# Antibody mutations against a Kribbella cupin

The target is a quercetin dioxygenase-like cupin family protein from Kribbella shirazensis.

Target sequence: MTDVATRAFGERMDLESALPAVIRALPAASSVVTAHKLKAAGCDVLFVAAAAGTELPRHDHDTQNATVIISGGMVLVTDQGERRYGPGEWYQTRPGEMHALRFDADTVQIELRFVQP

Starting antibody Fv, numbered sequentially along each chain: VH: QVQLLESGGGLVQPGRSLRLSCAASGFTLSNYDMHWVRQPPGKGLEWVSGSRTNGDYTVYADSVKGRFTISRDSAKNSLHLQMNSLRVEDTALYYCAKNPYDTRGYTSFTNAFGIWGQGTMVTVSS VL: AIRMTQSPSSLSASVGDRVTITCRASQSVWDYLNWYQQKPGKAPNLLIYAADDLQSGVPSRFSGSGSGTDFTLTISSLQPEDFATYYCQQHYSSRRTFGGGTKVEIK

Co-folded model of the target and the binder:
Amino acid sequence: MTDVATRAFGERMDLESALPAVIRALPAASSVVTAHKLKAAGCDVLFVAAAAGTELPRHDHDTQNATVIISGGMVLVTDQGERRYGPGEWYQTRPGEMHALRFDADTVQIELRFVQP
Amino acid sequence: QVQLLESGGGLVQPGRSLRLSCAASGFTLSNYDMHWVRQPPGKGLEWVSGSRTNGDYTVYADSVKGRFTISRDSAKNSLHLQMNSLRVEDTALYYCAKNPYDTRGYTSFTNAFGIWGQGTMVTVSS
Amino acid sequence: AIRMTQSPSSLSASVGDRVTITCRASQSVWDYLNWYQQKPGKAPNLLIYAADDLQSGVPSRFSGSGSGTDFTLTISSLQPEDFATYYCQQHYSSRRTFGGGTKVEIK
Repeated sequence: MTDVATRAFGERMDLESALPAVIRALPAASSVVTAHKLKAAGCDVLFVAAAAGTELPRHDHDTQNATVIISGGMVLVTDQGERRYGPGEWYQTRPGEMHALRFDADTVQIELRFVQP
Repeated sequence: QVQLLESGGGLVQPGRSLRLSCAASGFTLSNYDMHWVRQPPGKGLEWVSGSRTNGDYTVYADSVKGRFTISRDSAKNSLHLQMNSLRVEDTALYYCAKNPYDTRGYTSFTNAFGIWGQGTMVTVSS
Repeated sequence: AIRMTQSPSSLSASVGDRVTITCRASQSVWDYLNWYQQKPGKAPNLLIYAADDLQSGVPSRFSGSGSGTDFTLTISSLQPEDFATYYCQQHYSSRRTFGGGTKVEIK
């Protein structure tokens, strides 16, 4: 069964293969998820791949973020409740807004982090 | 040339208030994220508060939230810290800090303390 | 708040030594990590931002590495002017936090 091989502990999927070569050449931006960063004026663009079961604990950030799910899905947890986002869906998180993330599938997403004027 | 000059420190009793000022020269203060960072004598650095470029978003360390207020004065090109209900543990050298002067090649979230003032000493003691 | 743990708290080294300082975050700060140098009686100076980018005017013997939770500052060949206290600082969270500092002393 190919499922058994892809479910080996610590090797959920080949997350890098979900990203084009030019993206994989960008600097790594995290050790918790697979992430590569393109630095632009006023905006960091993060190309993220996360294994199913990955959780990012409750936190805030100093940026206005907009994220689109390319494949897989995740649950955004805020003080207002929980909401799941799947492929093609966008979500935003605002500066100072406390939130957590749970990835319920192997997920590829693109995250735009804006410096507010 | 870019400079920050803090003032308003002094010796005060616990429970009283003090207002710090940070005069900026060589740049327009309202265009930059600005911060207060403190250092108790002989100890490490502690971030106190920050104000985003337009002044609409302010944030505080938990230890000072509800007691301290950061603000800007565009007419005077200055940053301020109103410190109410002062405690002995607020005793520190207070620095004003901003993003690096030459950050446009790094403007995608280089939010660092690139330029610092000399600090103003606040001593809270009975 | 995100806790930043620096190691070691102090070290003694000789001119020419390679020095390595580590910083660990209690949760991911991605690459939003800065390093500062502070000499006694002086304000801190920014050395490195975005984990591995040298601030203008900083000698190339300084380098940073890491992302996520584990970060390293390296001085490849320690110079007399490098004896100072070094701090890491995350700015991923709106509530910035510093590490406890690492004092580098002359042996």

All structures and binding outcomes here are computed predictions, not measurements.

## Around the target's charged residues

Step 1. Heavy-chain Arg52 forms a salt bridge with target Asp62, while heavy-chain Ser108 grazes target Asp44 and light-chain His91 grazes Asp62. Does heavy-chain R52Q/S108D with light-chain H91F leave predicted binding unchanged?

Prediction: No, it falls sharply, and no reliable pose emerges. Removing a positive charge and adding a negative one near target aspartates probably contributes, but no mutation is isolated.

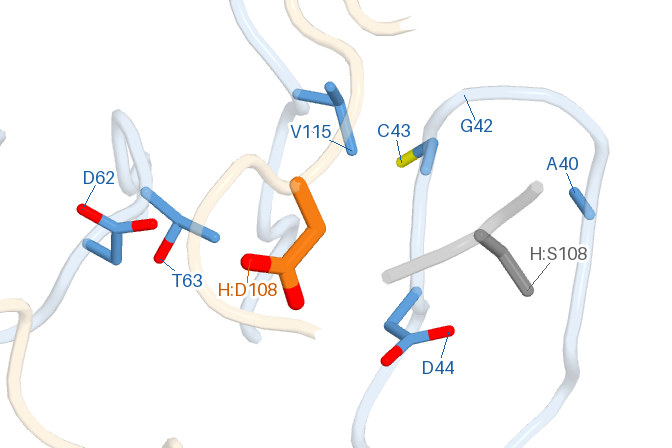
Heavy-chain S108D overlaid on the earlier pose near target Asp44 and Asp62, with the old side chain gray, the new one orange and target residues blue. Dashes in these pictures mark polar contacts in a single prediction; the text follows the consensus of the predictions, so the two can differ.

Step 2. Light-chain Asp53 forms a salt bridge with target Lys39. Does D53Y help, hurt or make no difference?

Prediction: It hurts. Tyrosine packs against Lys39 and hydrogen-bonds to it, apparently a poor substitute for a charge pair. Heavy-chain Arg52 also loses its salt bridge.

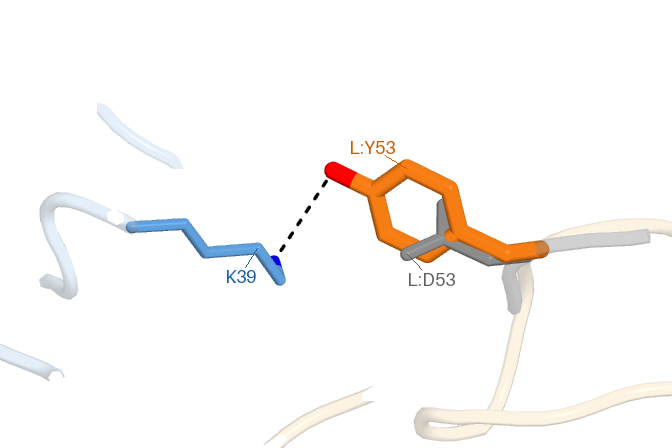
Light-chain D53Y beside target Lys39.

Step 3. Light-chain Tyr32 hydrogen-bonds to target Asp44 and Arg113 and lies against the arginine. Before Y32M goes on an order sheet, is it expected to hurt binding?

Prediction: Yes, severely, leaving no dependable pose. Methionine has neither the ring nor the hydroxyl, which this polar pocket seems to need.

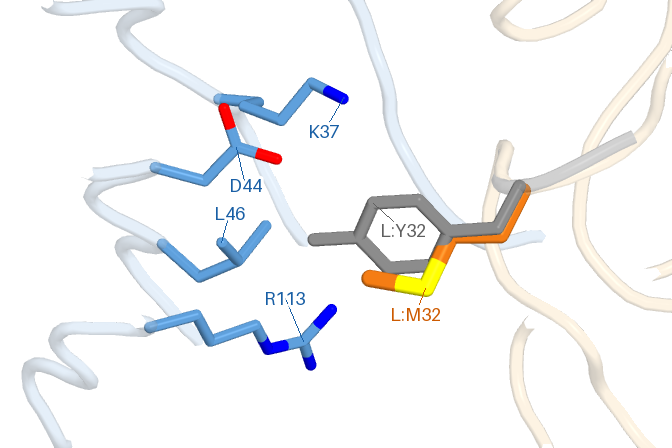
Light-chain Y32M overlaid on the earlier pose near target Asp44 and Arg113.

## The heavy-chain loops and light-chain Trp30

Step 4. Heavy-chain Tyr57 touches target Pro95 and hydrogen-bonds to the Gly96 backbone. In the same chain, Arg104 has no stable contact, and Phe109 rests on target Gly42, Cys43 and Val115. Does Y57F/R104S/F109P leave predicted binding unchanged?

Prediction: No, it rises, and this becomes the baseline. Phe57 packs against target Asp62, Pro95 and Gly96, Ser104 brushes Pro117, and Pro109 settles against Cys43, Asp44, Thr63 and Arg113. Heavy-chain Tyr106 now reaches target Pro117 too. A better-seated CDR-H3 may be responsible, but no single mutation can be credited.

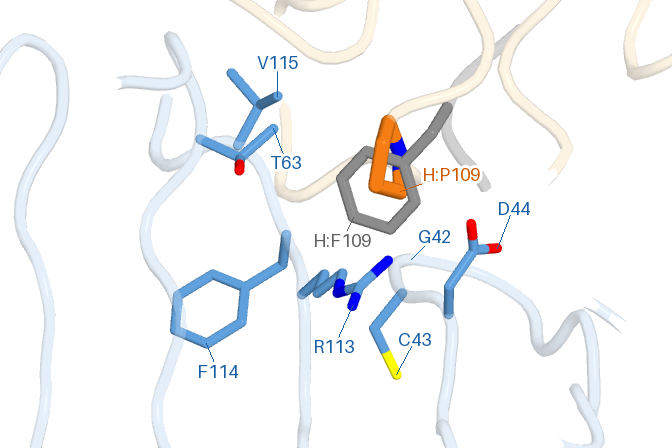
Heavy-chain F109P near target Cys43, Asp44, Thr63 and Arg113.

Step 5. Heavy-chain Asn54 and Asn111 lack lasting contacts, while light-chain Trp30 covers a patch including target Ala29, Val33, Ala35, Leu46 and Val48. How does heavy-chain N54D/N111S with light-chain W30I rate?

Prediction: It hurts badly, and no convincing pose remains. Isoleucine may be too small for that hydrophobic patch, though the other mutations could contribute.

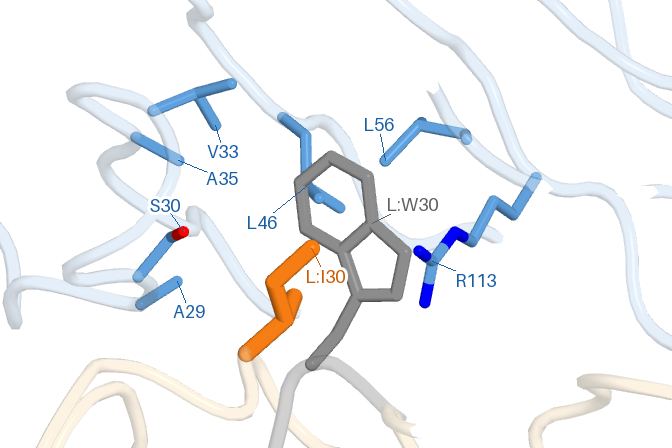
Light-chain W30I near target Val33, Ala35 and Leu46.

Step 6. Heavy-chain Thr103 makes no consistent contact with the target. Is T103P expected to harm binding?

Prediction: Yes, binding suffers. Proline makes no consistent contact either, but heavy-chain Tyr106 leaves target Pro117, and heavy-chain Pro109 leaves target Asp44 and Thr63. Proline's restricted backbone probably reshapes the loop.

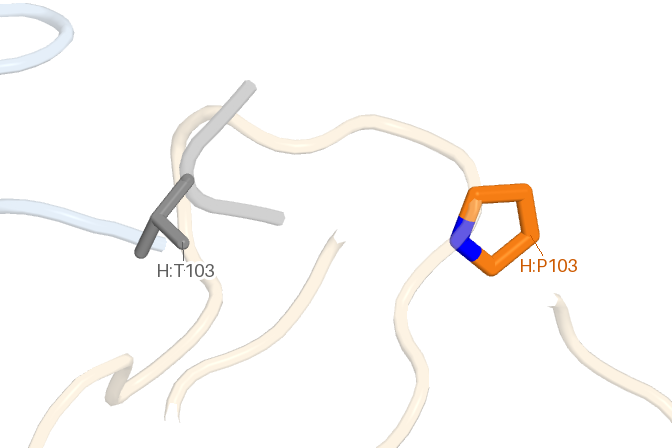
Heavy-chain T103P, with the old binder overlaid on the new pose and no target residue close enough to draw.

## CDR-L1 and CDR-H3

Step 7. Light-chain Gln27 rests against target Pro57. Does predicted binding stay the same with Q27R?

Prediction: No, it drops steeply. Arginine only skims target Arg58 and His59, light-chain Ser28 leaves target Val32, and light-chain Ser94 loses its backbone hydrogen bond to target Asp60. Repulsion from Arg58 is a plausible cause.

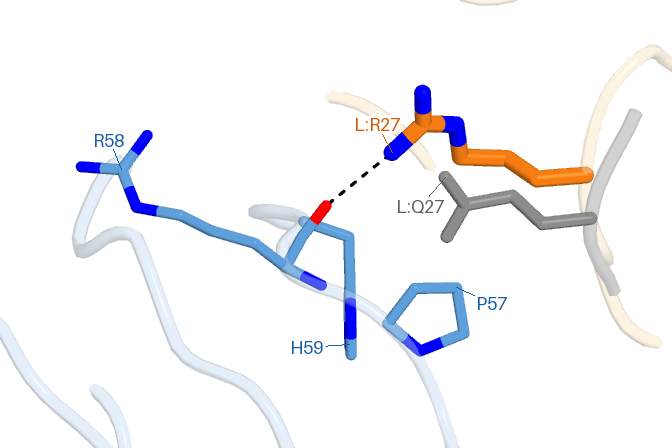
Light-chain Q27R near target Pro57, Arg58 and His59.

Step 8. Light-chain Asp31 forms a salt bridge with target Lys37. Is D31F helpful, harmful or neutral?

Prediction: Neutral, so the baseline keeps aspartate. The ring lies against target Ala29, Lys37, Lys39 and Asp44, and this wider packing may offset the lost charge pair.

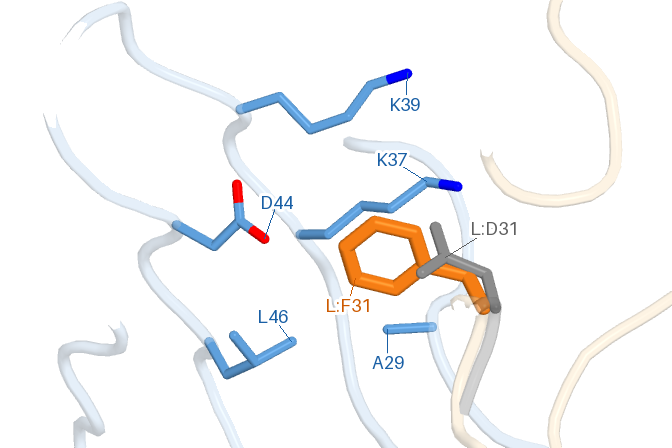
Light-chain D31F near target Ala29, Lys37, Lys39 and Asp44.

Step 9. Heavy-chain Tyr106 lies on target Phe114, Gln116 and Pro117. Light-chain Gln27 touches target Pro57, and light-chain Tyr32 bonds to target Asp44 and Arg113. Should heavy-chain Y106W with light-chain Q27N/Y32E be expected to hurt binding?

Prediction: Yes, greatly, and the pose becomes uncertain. Losing Tyr32 may be enough, as in step 3, and glutamate could also repel Asp44. The other two mutations cannot be judged separately.

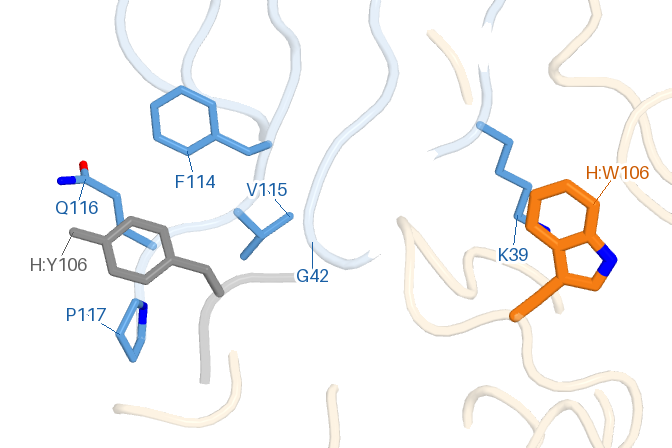
Heavy-chain Y106W overlaid on the earlier pose near target Phe114, Gln116 and Pro117.

Step 10. Light-chain Asp31 still pairs with target Lys37. Does D31R leave predicted binding where it is?

Prediction: No, it plunges, with no trustworthy pose. Since phenylalanine is tolerated here, the likely problem is a positive charge facing the lysine, more than the missing salt bridge.

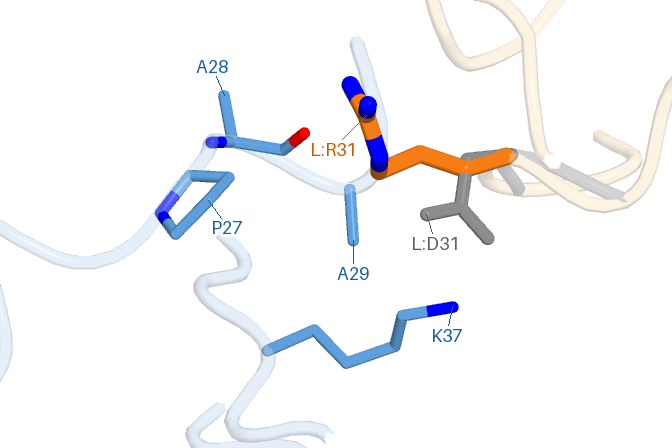
Light-chain D31R overlaid on the earlier pose near target Ala29 and Lys37.

Step 11. Heavy-chain Pro109 sits against target Cys43, Asp44, Thr63 and Arg113. Does P109N help, hurt or do neither?

Prediction: It probably hurts, and proline stays. Asparagine hydrogen-bonds to target Asp44 and the backbone of Ala40, Gly42 and Cys43, while heavy-chain Tyr106 slips off target Pro117. The new bonds may not repay the loss of proline's fit and rigidity.

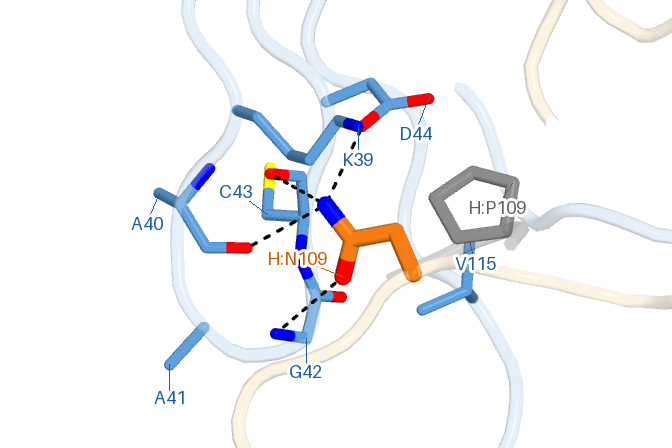
Heavy-chain P109N near target Ala40, Gly42, Cys43 and Asp44, with the old binder overlaid on the new pose.

## CDR-L3 and heavy-chain Thr103

Step 12. Light-chain Tyr92 packs against target His59 and hydrogen-bonds to it. Before anyone orders Y92D, is it expected to hurt binding?

Prediction: No, it helps, and becomes the baseline. Aspartate hydrogen-bonds to target His61 through both backbone and side chain and forms a salt bridge with target Arg113, which loses its hydrogen bond to light-chain Tyr32. A short polar side chain seems to suit this spot.

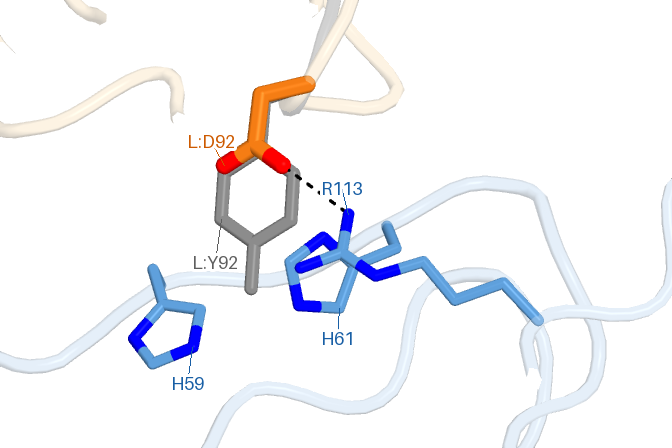
Light-chain Y92D near target His59, His61 and Arg113.

Step 13. Heavy-chain Thr103 still has no firm contact. Is predicted binding unchanged by T103S?

Prediction: Yes, essentially, and threonine stays. Serine just brushes target Gln116. Unlike proline, it presumably leaves the loop's backbone options open.

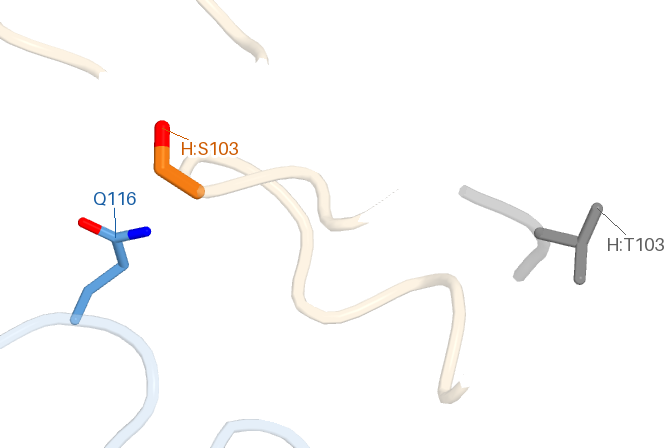
Heavy-chain T103S near target Gln116, with the old binder overlaid on the new pose.

Step 14. Light-chain Asp92 engages target His61 and Arg113. Is D92N a gain, a loss or neutral?

Prediction: Neutral, so aspartate remains. Asparagine keeps the backbone bond to His61 and hydrogen-bonds to Arg113. This suggests that size and hydrogen bonding matter more here than charge.

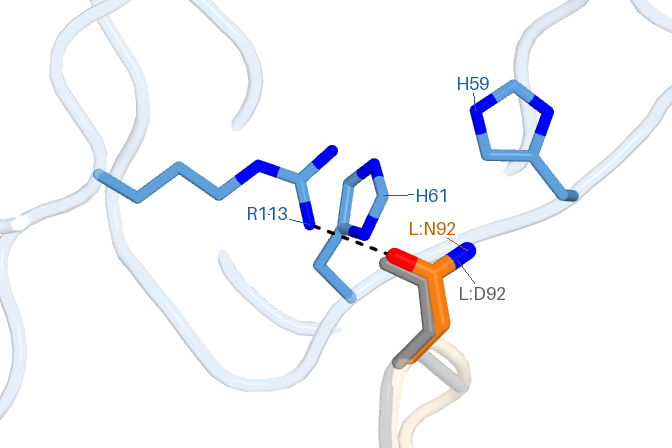
Light-chain D92N near target His61 and Arg113.

Step 15. Light-chain Arg96 forms a salt bridge with target Asp62. Is R96K expected to weaken binding?

Prediction: No, binding improves, and the baseline takes lysine. The salt bridge persists, while heavy-chain Arg52 gains contact with target Val115, and heavy-chain Tyr106 with target Phe114 and Gln116. The slimmer lysine may let the heavy chain settle closer, though its own contact does not explain the gain.

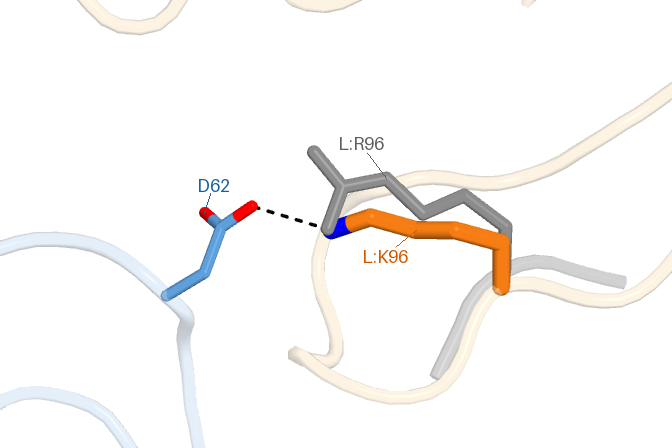
Light-chain R96K beside target Asp62.

Step 16. Light-chain Ser93 hydrogen-bonds to target Asp60. Does S93A leave predicted binding unchanged?

Prediction: Yes, roughly, and serine stays. Alanine only grazes target Asp60 and His61. The hydroxyl seems dispensable, perhaps because light-chain Ser94 also holds Asp60.

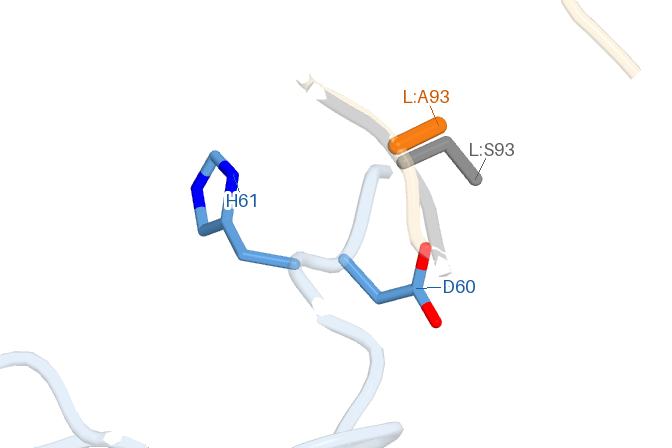
Light-chain S93A near target Asp60 and His61.

## What the target wants

The best design comes from step 15 and carries heavy-chain Y57F/R104S/F109P and light-chain Y92D/R96K. It has a confidently modelled interface and is predicted to bind far better than the starting antibody.

Final sequence: VH: QVQLLESGGGLVQPGRSLRLSCAASGFTLSNYDMHWVRQPPGKGLEWVSGSRTNGDFTVYADSVKGRFTISRDSAKNSLHLQMNSLRVEDTALYYCAKNPYDTSGYTSPTNAFGIWGQGTMVTVSS VL: AIRMTQSPSSLSASVGDRVTITCRASQSVWDYLNWYQQKPGKAPNLLIYAADDLQSGVPSRFSGSGSGTDFTLTISSLQPEDFATYYCQQHDSSRKTFGGGTKVEIK

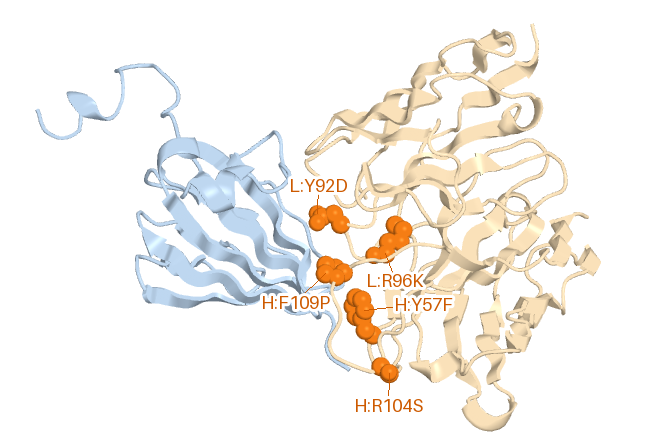
The final complex, with the target pale blue, the binder pale orange and side chains that differ from the start as orange spheres.

The predictions favor positive side chains around target Asp62, supplied by heavy-chain Arg52 and light-chain Lys96. In the light chain, they favor tyrosine at 32 against target Asp44 and Arg113, aspartate at 53 for target Lys39, and aspartate or asparagine at 92 for target His61 and Arg113.

Light-chain Trp30 covers the target's hydrophobic patch, heavy-chain Phe57 rests on target Pro95, and heavy-chain Tyr106 lies along the target's C-terminus, though none is tested alone. Proline probably suits heavy-chain 109 better than asparagine.

The predictions argue against arginine at light-chain 27 or 31, near the target's own positive charges, against replacing light-chain Tyr32, and against proline at heavy-chain 103, where even a residue without target contacts appears to shape the interface.